Client: The target is an HTH tetR-type domain-containing protein from Secundilactobacillus, possibly a single domain of it: MTKRKPTKIPIDARLRTAYLKLLASQRFDQIKVKTLIAEAGVSHGSFYLYYDSVLDVLEDIEDQFLESLAVTKYAPQTVYDASHPTDELLNKLTSITAQMPTFKRLLGPNGDPYFERKMNQFFDEKLTEYFKNAPQQPPLEQQLIQQAVDGARWSLLKWWSQHDDELSTAQLAQFLNQYMKMIVTLTTK

The starting nanobody, numbered sequentially like the target, is: QVQLQESGGGLVQAGGSLRLSCAASGSILKVLVMGWYRQAPGKQRELVAHSSRYGKTNYADSVKGRFTISRDNAKNTVYLQMNSLKPEDTAVYYCNAFAVIGRGTYEKYWGQGTQVTVSS

Structure prediction before any mutation:
Amino acid sequence: MTKRKPTKIPIDARLRTAYLKLLASQRFDQIKVKTLIAEAGVSHGSFYLYYDSVLDVLEDIEDQFLESLAVTKYAPQTVYDASHPTDELLNKLTSITAQMPTFKRLLGPNGDPYFERKMNQFFDEKLTEYFKNAPQQPPLEQQLIQQAVDGARWSLLKWWSQHDDELSTAQLAQFLNQYMKMIVTLTTK
Amino acid sequence: QVQLQESGGGLVQAGGSLRLSCAASGSILKVLVMGWYRQAPGKQRELVAHSSRYGKTNYADSVKGRFTISRDNAKNTVYLQMNSLKPEDTAVYYCNAFAVIGRGTYEKYWGQGTQVTVSS
């Protein structure tokens, strides 16, 4: 006979944890309320006190992930130095490392296909700031560089998530800085 | 579409206190991070403090122990209590917000700034 113990974990946190666990075996858009509340150990009524839908739980997980990356020191982006990753980049990658199980699950085969776009928008801010502050690239070349950076950064982050025991946060930051220094000078002329 | 409205700046004697506030309004689903930056003449804009929705905070070393950031999430408003003010705190203080404005759409916003002047 199993006894149910009172929990001190907030209901919304239990729902988020349960969602991530279910994402291992079920697609992000196929997890039903009934399955989620059973896994979280919460009532149907308690679920609707916090969320309107199961997808809102996923969005809250992703929002909290991005929020943890956004709580960093600010420095204006005026130059890319291949040998000196910024404290901001290092802090963001360190925050991803601290949440690596969540990151791996969101990138997994069942994860939200919009998560890549959210991550790109988050990281694009510094490149956008660079183009505002640095010598002019024409708009077309800025767009081409943006697309190349988004693709390369995302691919490297995904690869790193599967090799995080082989490649340190600092090594990835150094590689990304070298890539950024190289690519921001490309031209079609 | 989103506006940040700062208030509470002004002139104060060294050792005095001020409280800044900033409210975000407009087409916002939620505000993830709110905070304050400052820029003194001839210097780069620097972080003063910011706060997540969960109450995680980050402070510049130069203001730790003197400044306190707080939020009212229901009103999308952030406050900065500034105590033991020094002439070195003289700057334009800018509100900053990292907000969700649509599904999968995030944006950073800046206020127009409020002047804080600390006289010796």

Consultant: All structures and binding effects here are computed rather than measured, and come from predicted complexes and the scores of their interfaces.

Client: What does Tyr54Phe in the binder's CDR2 do?

Consultant: The variant scores below the parent, the best design so far. Tyr54 packs against the target's Gln64 and hydrogen-bonds to it, whereas Phe54 rests on the target's Asp60. The binder's Arg53 and Arg103 also lose their salt bridges to Asp60 and Glu59. The hydroxyl probably helps seat the loop on this polar surface, and the tyrosine stays.

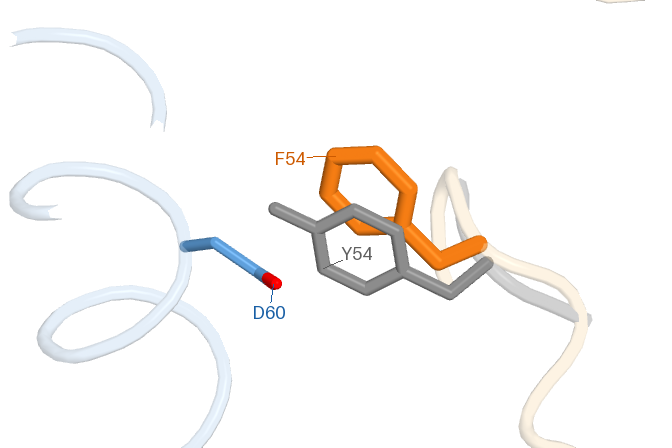
Tyr54Phe near the target's Asp60, with the old binder laid onto the new pose, the old side chain gray, the new one orange and target residues blue. Each close-up shows one of several predicted models, with close polar atoms joined by dashes; the text follows the consensus of the predictions, so the two can differ.

Client: And Tyr106Glu in CDR3?

Consultant: That swap is expected to reduce affinity sharply. Tyr106 hydrogen-bonds to the target's Asp63 and lies against Leu66 and Lys118, while the variant has no reliable pose. Glutamate removes the ring and brings negative charge toward Asp63, and either could be costly.

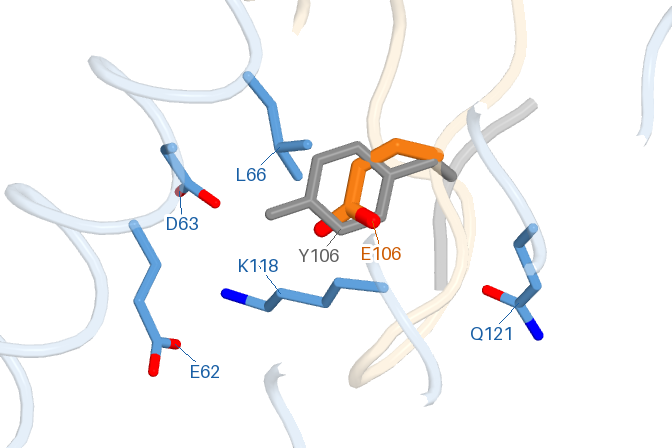
Tyr106Glu with the target's Glu62, Asp63, Leu66, Lys118 and Gln121.

Client: What about Phe98Tyr together with Tyr106Arg, both in CDR3?

Consultant: The pair comes out far behind in the prediction. In the parent, Phe98 sits against the target's Ala70 and Phe122, a nonpolar spot that may not welcome a hydroxyl. Arginine could in principle pair with the target's Asp63, but it lacks the ring of Tyr106. No convincing complex emerges, and the blame cannot be divided between the swaps.

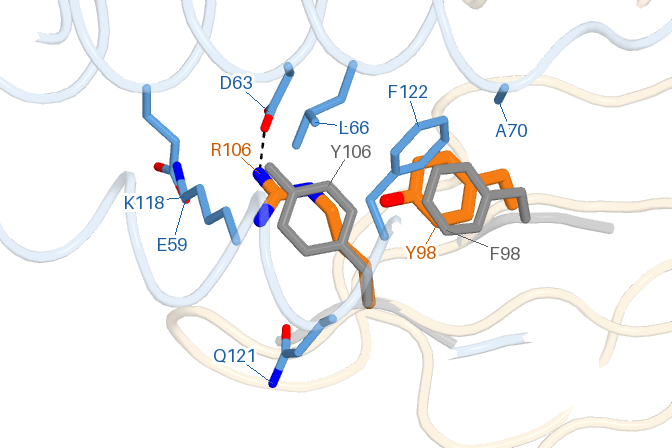
Phe98Tyr and Tyr106Arg with target residues including Asp63, Leu66, Ala70, Lys118 and Phe122.

Client: How does Leu32Tyr in CDR1 fare?

Consultant: It is far inferior by the score. Leu32 lies against the target's Asp63 and Glu67, about one helical turn apart. Tyrosine may be too bulky for that space, although the variant's placement is too uncertain to show a clash.

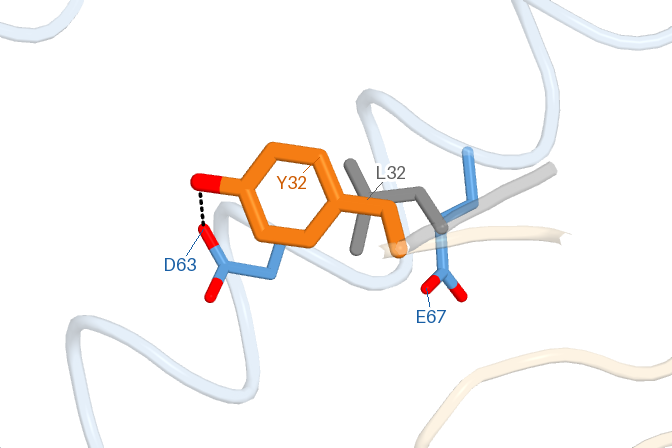
Leu32Tyr beside the target's Asp63 and Glu67.

Client: Suppose CDR3 takes Arg103His and Tyr106Val.

Consultant: This variant is expected to be a much weaker binder. The parent's Arg103 forms a salt bridge with the target's Glu59 and packs on Tyr114. Histidine is shorter and mostly uncharged, and valine cannot supply the reach or hydroxyl of Tyr106. Either loss could matter, and there is no dependable pose to inspect.

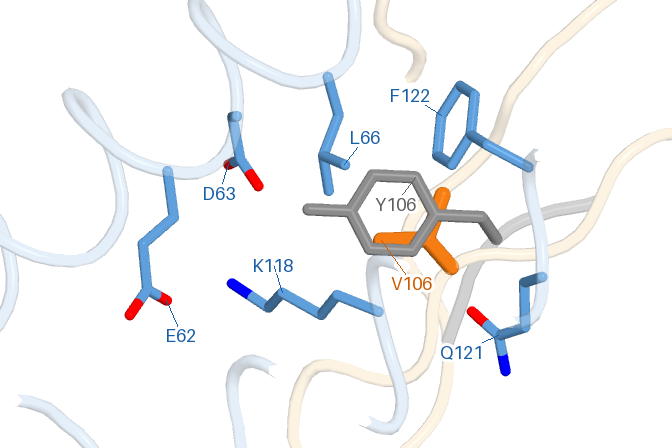
Tyr106Val with target residues including Asp63, Leu66, Lys118 and Phe122.

Client: What happens with Lys30Tyr in CDR1 plus Gly104Gln in CDR3?

Consultant: Together they score below the parent. Tyr30 hydrogen-bonds to the target's Glu59, replacing the salt bridge from Lys30 to Asp63. Gln104 reaches the target's Tyr114, where glycine only grazed the helix. The binder shifts, its Leu32 leaves Glu67, and its Arg53 loses the bridges to Asp60 and Glu67. Weaker charge pairing is a plausible cause, but neither swap is isolated.

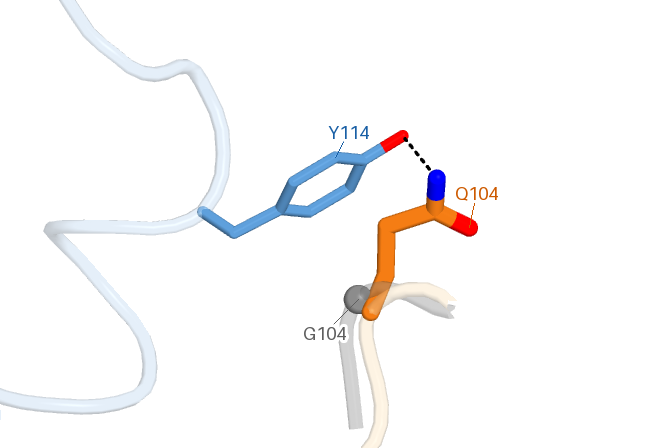
Gly104Gln near the target's Tyr114, with the old binder laid onto the new pose.

Client: And Ser52Ala in CDR2 with Tyr106Gly?

Consultant: The variant falls far behind in the prediction. Ser52 only brushes the target's Glu67, whereas glycine at 106 removes the whole side chain that spans Asp63, Leu66 and Lys118. The model finds no trustworthy arrangement. Losing the tyrosine is the likelier cause, given the other variants there, though Ser52Ala may contribute.

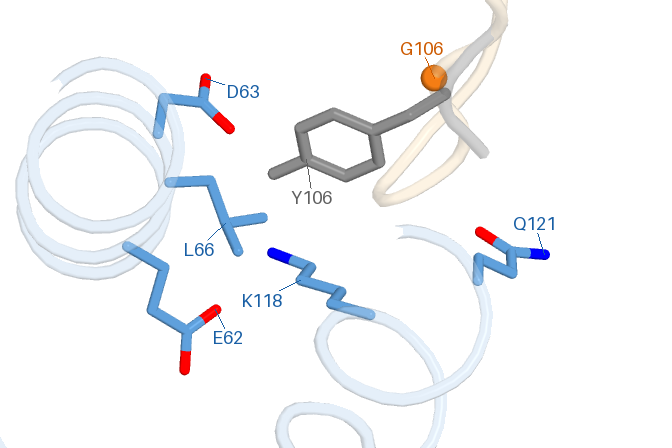
Tyr106Gly near the target's Asp63, Leu66 and Lys118, with the variant laid onto the parent's pose.

Client: What does Leu32Asn do?

Consultant: It is expected to reduce affinity. Leucine's packing on the target's Asp63 and Glu67 gives way to an uncertain pose. Since both a large aromatic and a small polar residue do worse, I infer that the site suits a medium aliphatic side chain, which can lie along the carbon portions of those acids. The parent is still the starting design.

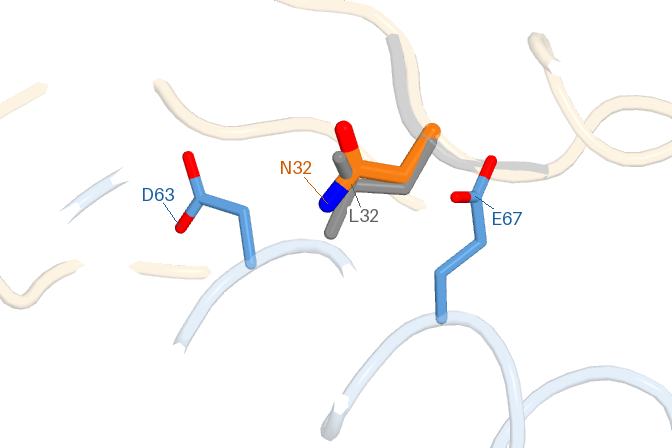
Leu32Asn beside the target's Asp63 and Glu67, with the variant laid onto the parent's pose.

Client: What about Arg53Ile in CDR2 with Gly104Leu?

Consultant: This variant is superior by the score and becomes the parent. Leu104 packs against the target's Tyr114 and Arg117, and its backbone hydrogen-bonds to Gln121, so a position that hardly touched the helix now engages it. Ile53 makes no lasting contact, giving up arginine's bridges to the target's Asp60 and Glu67. The binder's Ser52 gains a hydrogen bond to Glu67, while its Leu32 leaves that residue and its Tyr54 loses the bond to Gln64. The contacts point to the leucine as the benefit, but that is an inference from a double swap.

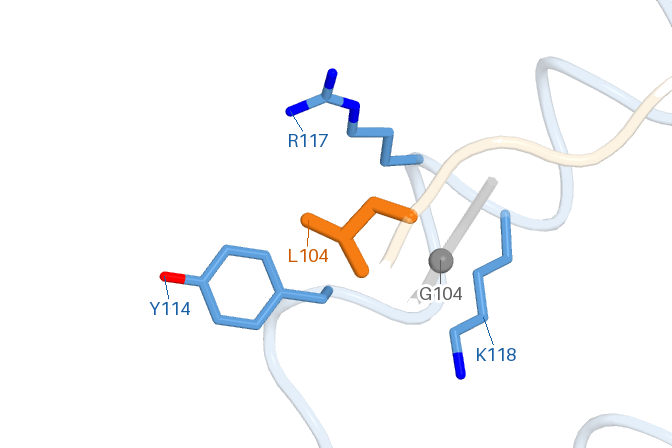
Gly104Leu with the target's Tyr114, Arg117 and Lys118.

Client: How does Asn58Met in CDR2 compare?

Consultant: It comes out ahead in the prediction and is carried forward. In this parent, Asn58 has no steady partner on the target. Met58 lies across the target's Val71, Thr72 and Lys73, where a helix runs into a loop. A longer, flexible, nonpolar side chain probably covers that surface better.

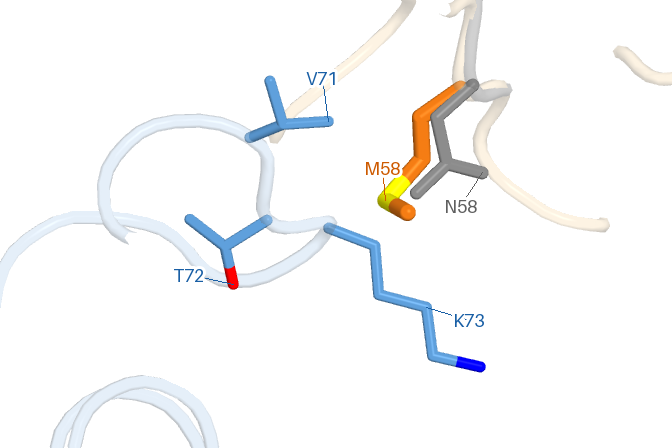
Asn58Met with the target's Val71, Thr72 and Lys73, the old binder laid onto the new pose.

Client: And Lys108Trp in CDR3?

Consultant: The swap is expected to enhance affinity, so it is kept. Lys108 has a salt bridge with the target's Glu125, but also sits near the like charge of Lys92. Trp108 gives up the bridge, retains packing on Phe122 and Glu125 and a hydrogen bond to the Phe122 backbone, and reaches Ala70 as well. The binder's Tyr106 also settles against Gln121. Broader packing and relief from repulsion seem to outweigh the lost charge pair.

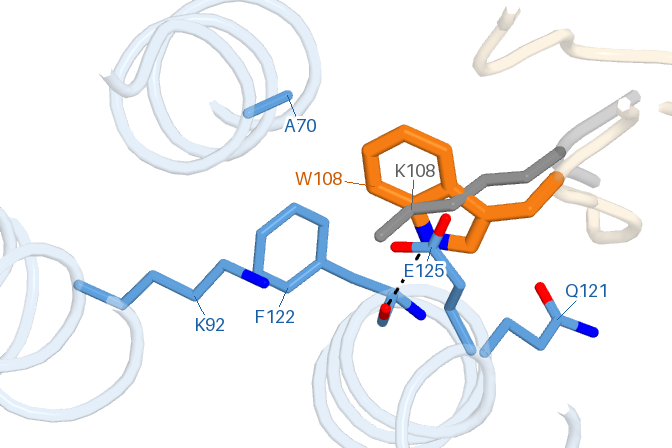
Lys108Trp with the target's Ala70, Lys92, Gln121, Phe122 and Glu125.

Client: What does Phe98Trp do?

Consultant: It scores far below the parent. Phe98 here rests on the target's Leu66 and Phe122, while Trp98 keeps Phe122 but trades Leu66 for Gln121. Elsewhere, the binder's Val33, Tyr37 and Lys56 lose their packing on Val71, Pro76 and Glu67, respectively. The larger ring may fit this spot poorly and disturb the surrounding interface, so phenylalanine stays.

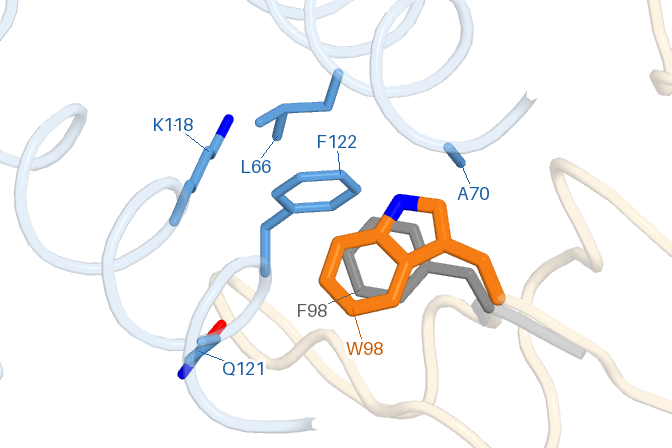
Phe98Trp with the target's Leu66, Ala70, Lys118, Gln121 and Phe122.

Client: And Arg103Trp?

Consultant: That variant is expected to be a much weaker binder. In this parent, Arg103 only skims the target's Leu55, Asp56, Glu59 and Lys118, and Trp103 is just as loosely placed near Tyr114 and Arg117. The binder's Val33 leaves Val71, and its Lys56 loses a salt bridge to Glu67. Positive charge near the acidic residues may help, but the local contacts do not explain so large a drop.

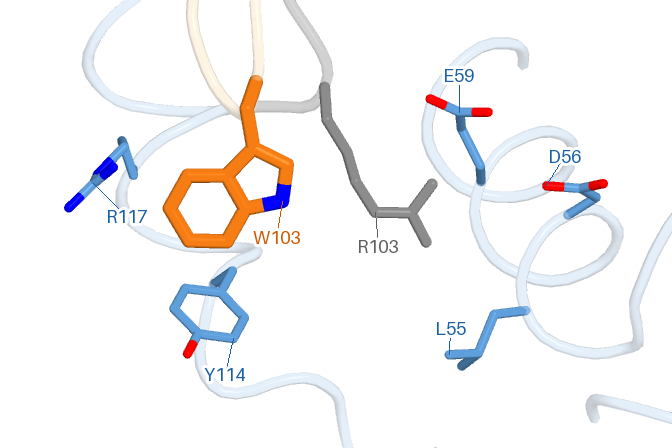
Arg103Trp with the target's Leu55, Asp56, Glu59, Tyr114 and Arg117.

Client: What about Val33Ala in CDR1 with Thr105Val in CDR3?

Consultant: The pair is inferior by the score and is dropped. Val33 touches the target's Glu67, Ala70 and Val71, but alanine reaches only Glu67. Position 105 hardly meets the target with either side chain. Other contacts reshuffle: the binder's Lys30 gains a bridge to Asp60, for example, while its Ser52 and Tyr54 lose their packing on Glu67. Reduced nonpolar coverage at 33 is a reasonable explanation, though the swaps are not separated.

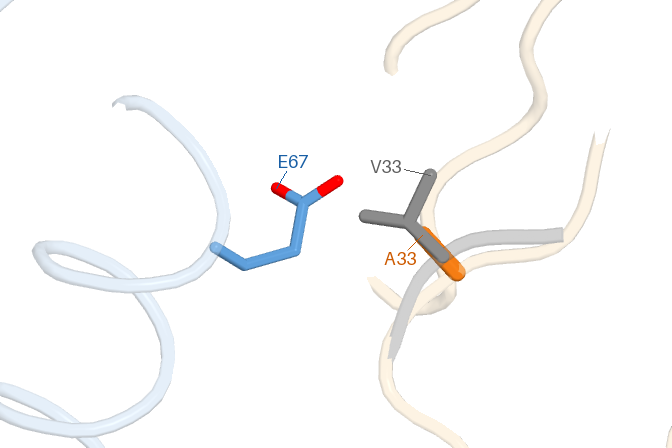
Val33Ala near the target's Glu67, with the old binder laid onto the new pose.

Client: How does Ile53Arg fare?

Consultant: It scores above the parent and is kept. Where isoleucine had no stable contact, the restored arginine forms salt bridges with the target's Asp60 and Glu67, and also engages Glu67 through packing and a backbone hydrogen bond. The pose shifts: the binder's Lys30 pairs with Glu59, its Leu32 returns to Glu67, and its Tyr37 leaves Ala75 and Pro76 to hydrogen-bond with Glu88. Positive charge appears to suit this acidic helix. That also suggests Gly104Leu drove the earlier joint gain, although the surrounding sequence has since changed.

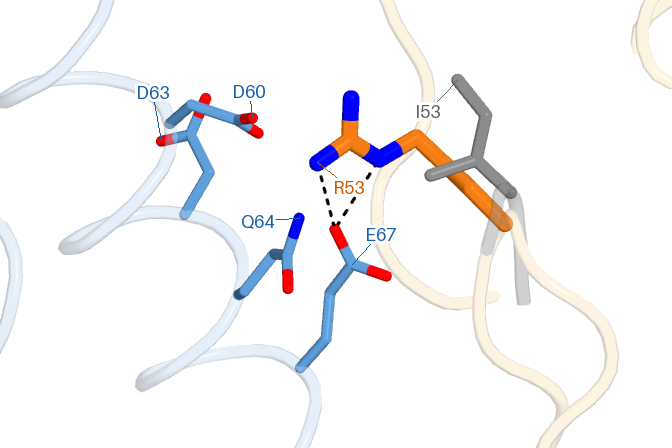
Ile53Arg with the target's Asp60, Asp63, Gln64 and Glu67.

Client: Which design is best overall?

Consultant: It is this last variant, which carries Asn58Met, Gly104Leu and Lys108Trp relative to the start. It is expected to be a much stronger binder than the starting design, and its interface is modelled with confidence.

Its sequence is: QVQLQESGGGLVQAGGSLRLSCAASGSILKVLVMGWYRQAPGKQRELVAHSSRYGKTMYADSVKGRFTISRDNAKNTVYLQMNSLKPEDTAVYYCNAFAVIGRLTYEWYWGQGTQVTVSS

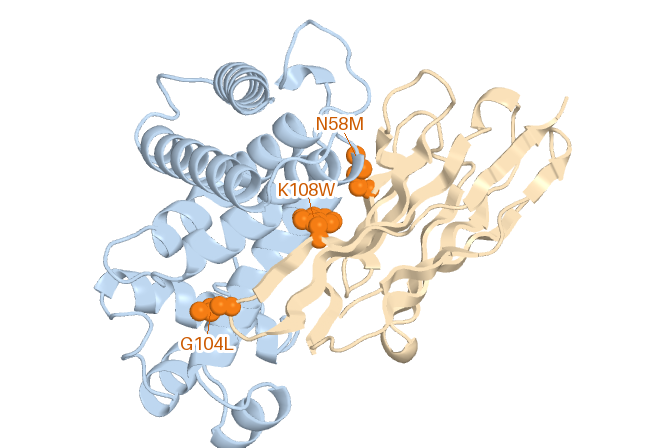
The whole final complex, with the target pale blue, the binder pale orange and the side chains that differ from the start as orange spheres.

Client: So what does this target want from a binder?

Consultant: The predictions favor positive charge facing the target's acidic helix, with the binder's Arg53 pairing with Asp60 and Glu67 and its Lys30 with Glu59 and Asp63. Alongside them, they favor a medium aliphatic residue at 32, tyrosine at 54 and probably valine at 33.

In CDR3, they favor well-fitted rings: Phe98 against the target's Leu66 and Phe122, Tyr106 spanning Asp63 to Lys118, and Trp108 on Phe122 and Glu125. Nonpolar side chains also appear to help at underused positions, with Met58 on the target's Val71 and Lys73 and, less directly shown, Leu104 on Tyr114 and Arg117. The binder's framework adds modelled contacts with Lys73, Glu88, Glu125 and Glu129, though no swap tests them.

The predictions argue against replacing Tyr106, removing the hydroxyl at 54, or putting tyrosine or asparagine at 32. Added bulk is favored only in particular places: tryptophan is expected to enhance affinity at 108 but to reduce it sharply at 98 or 103.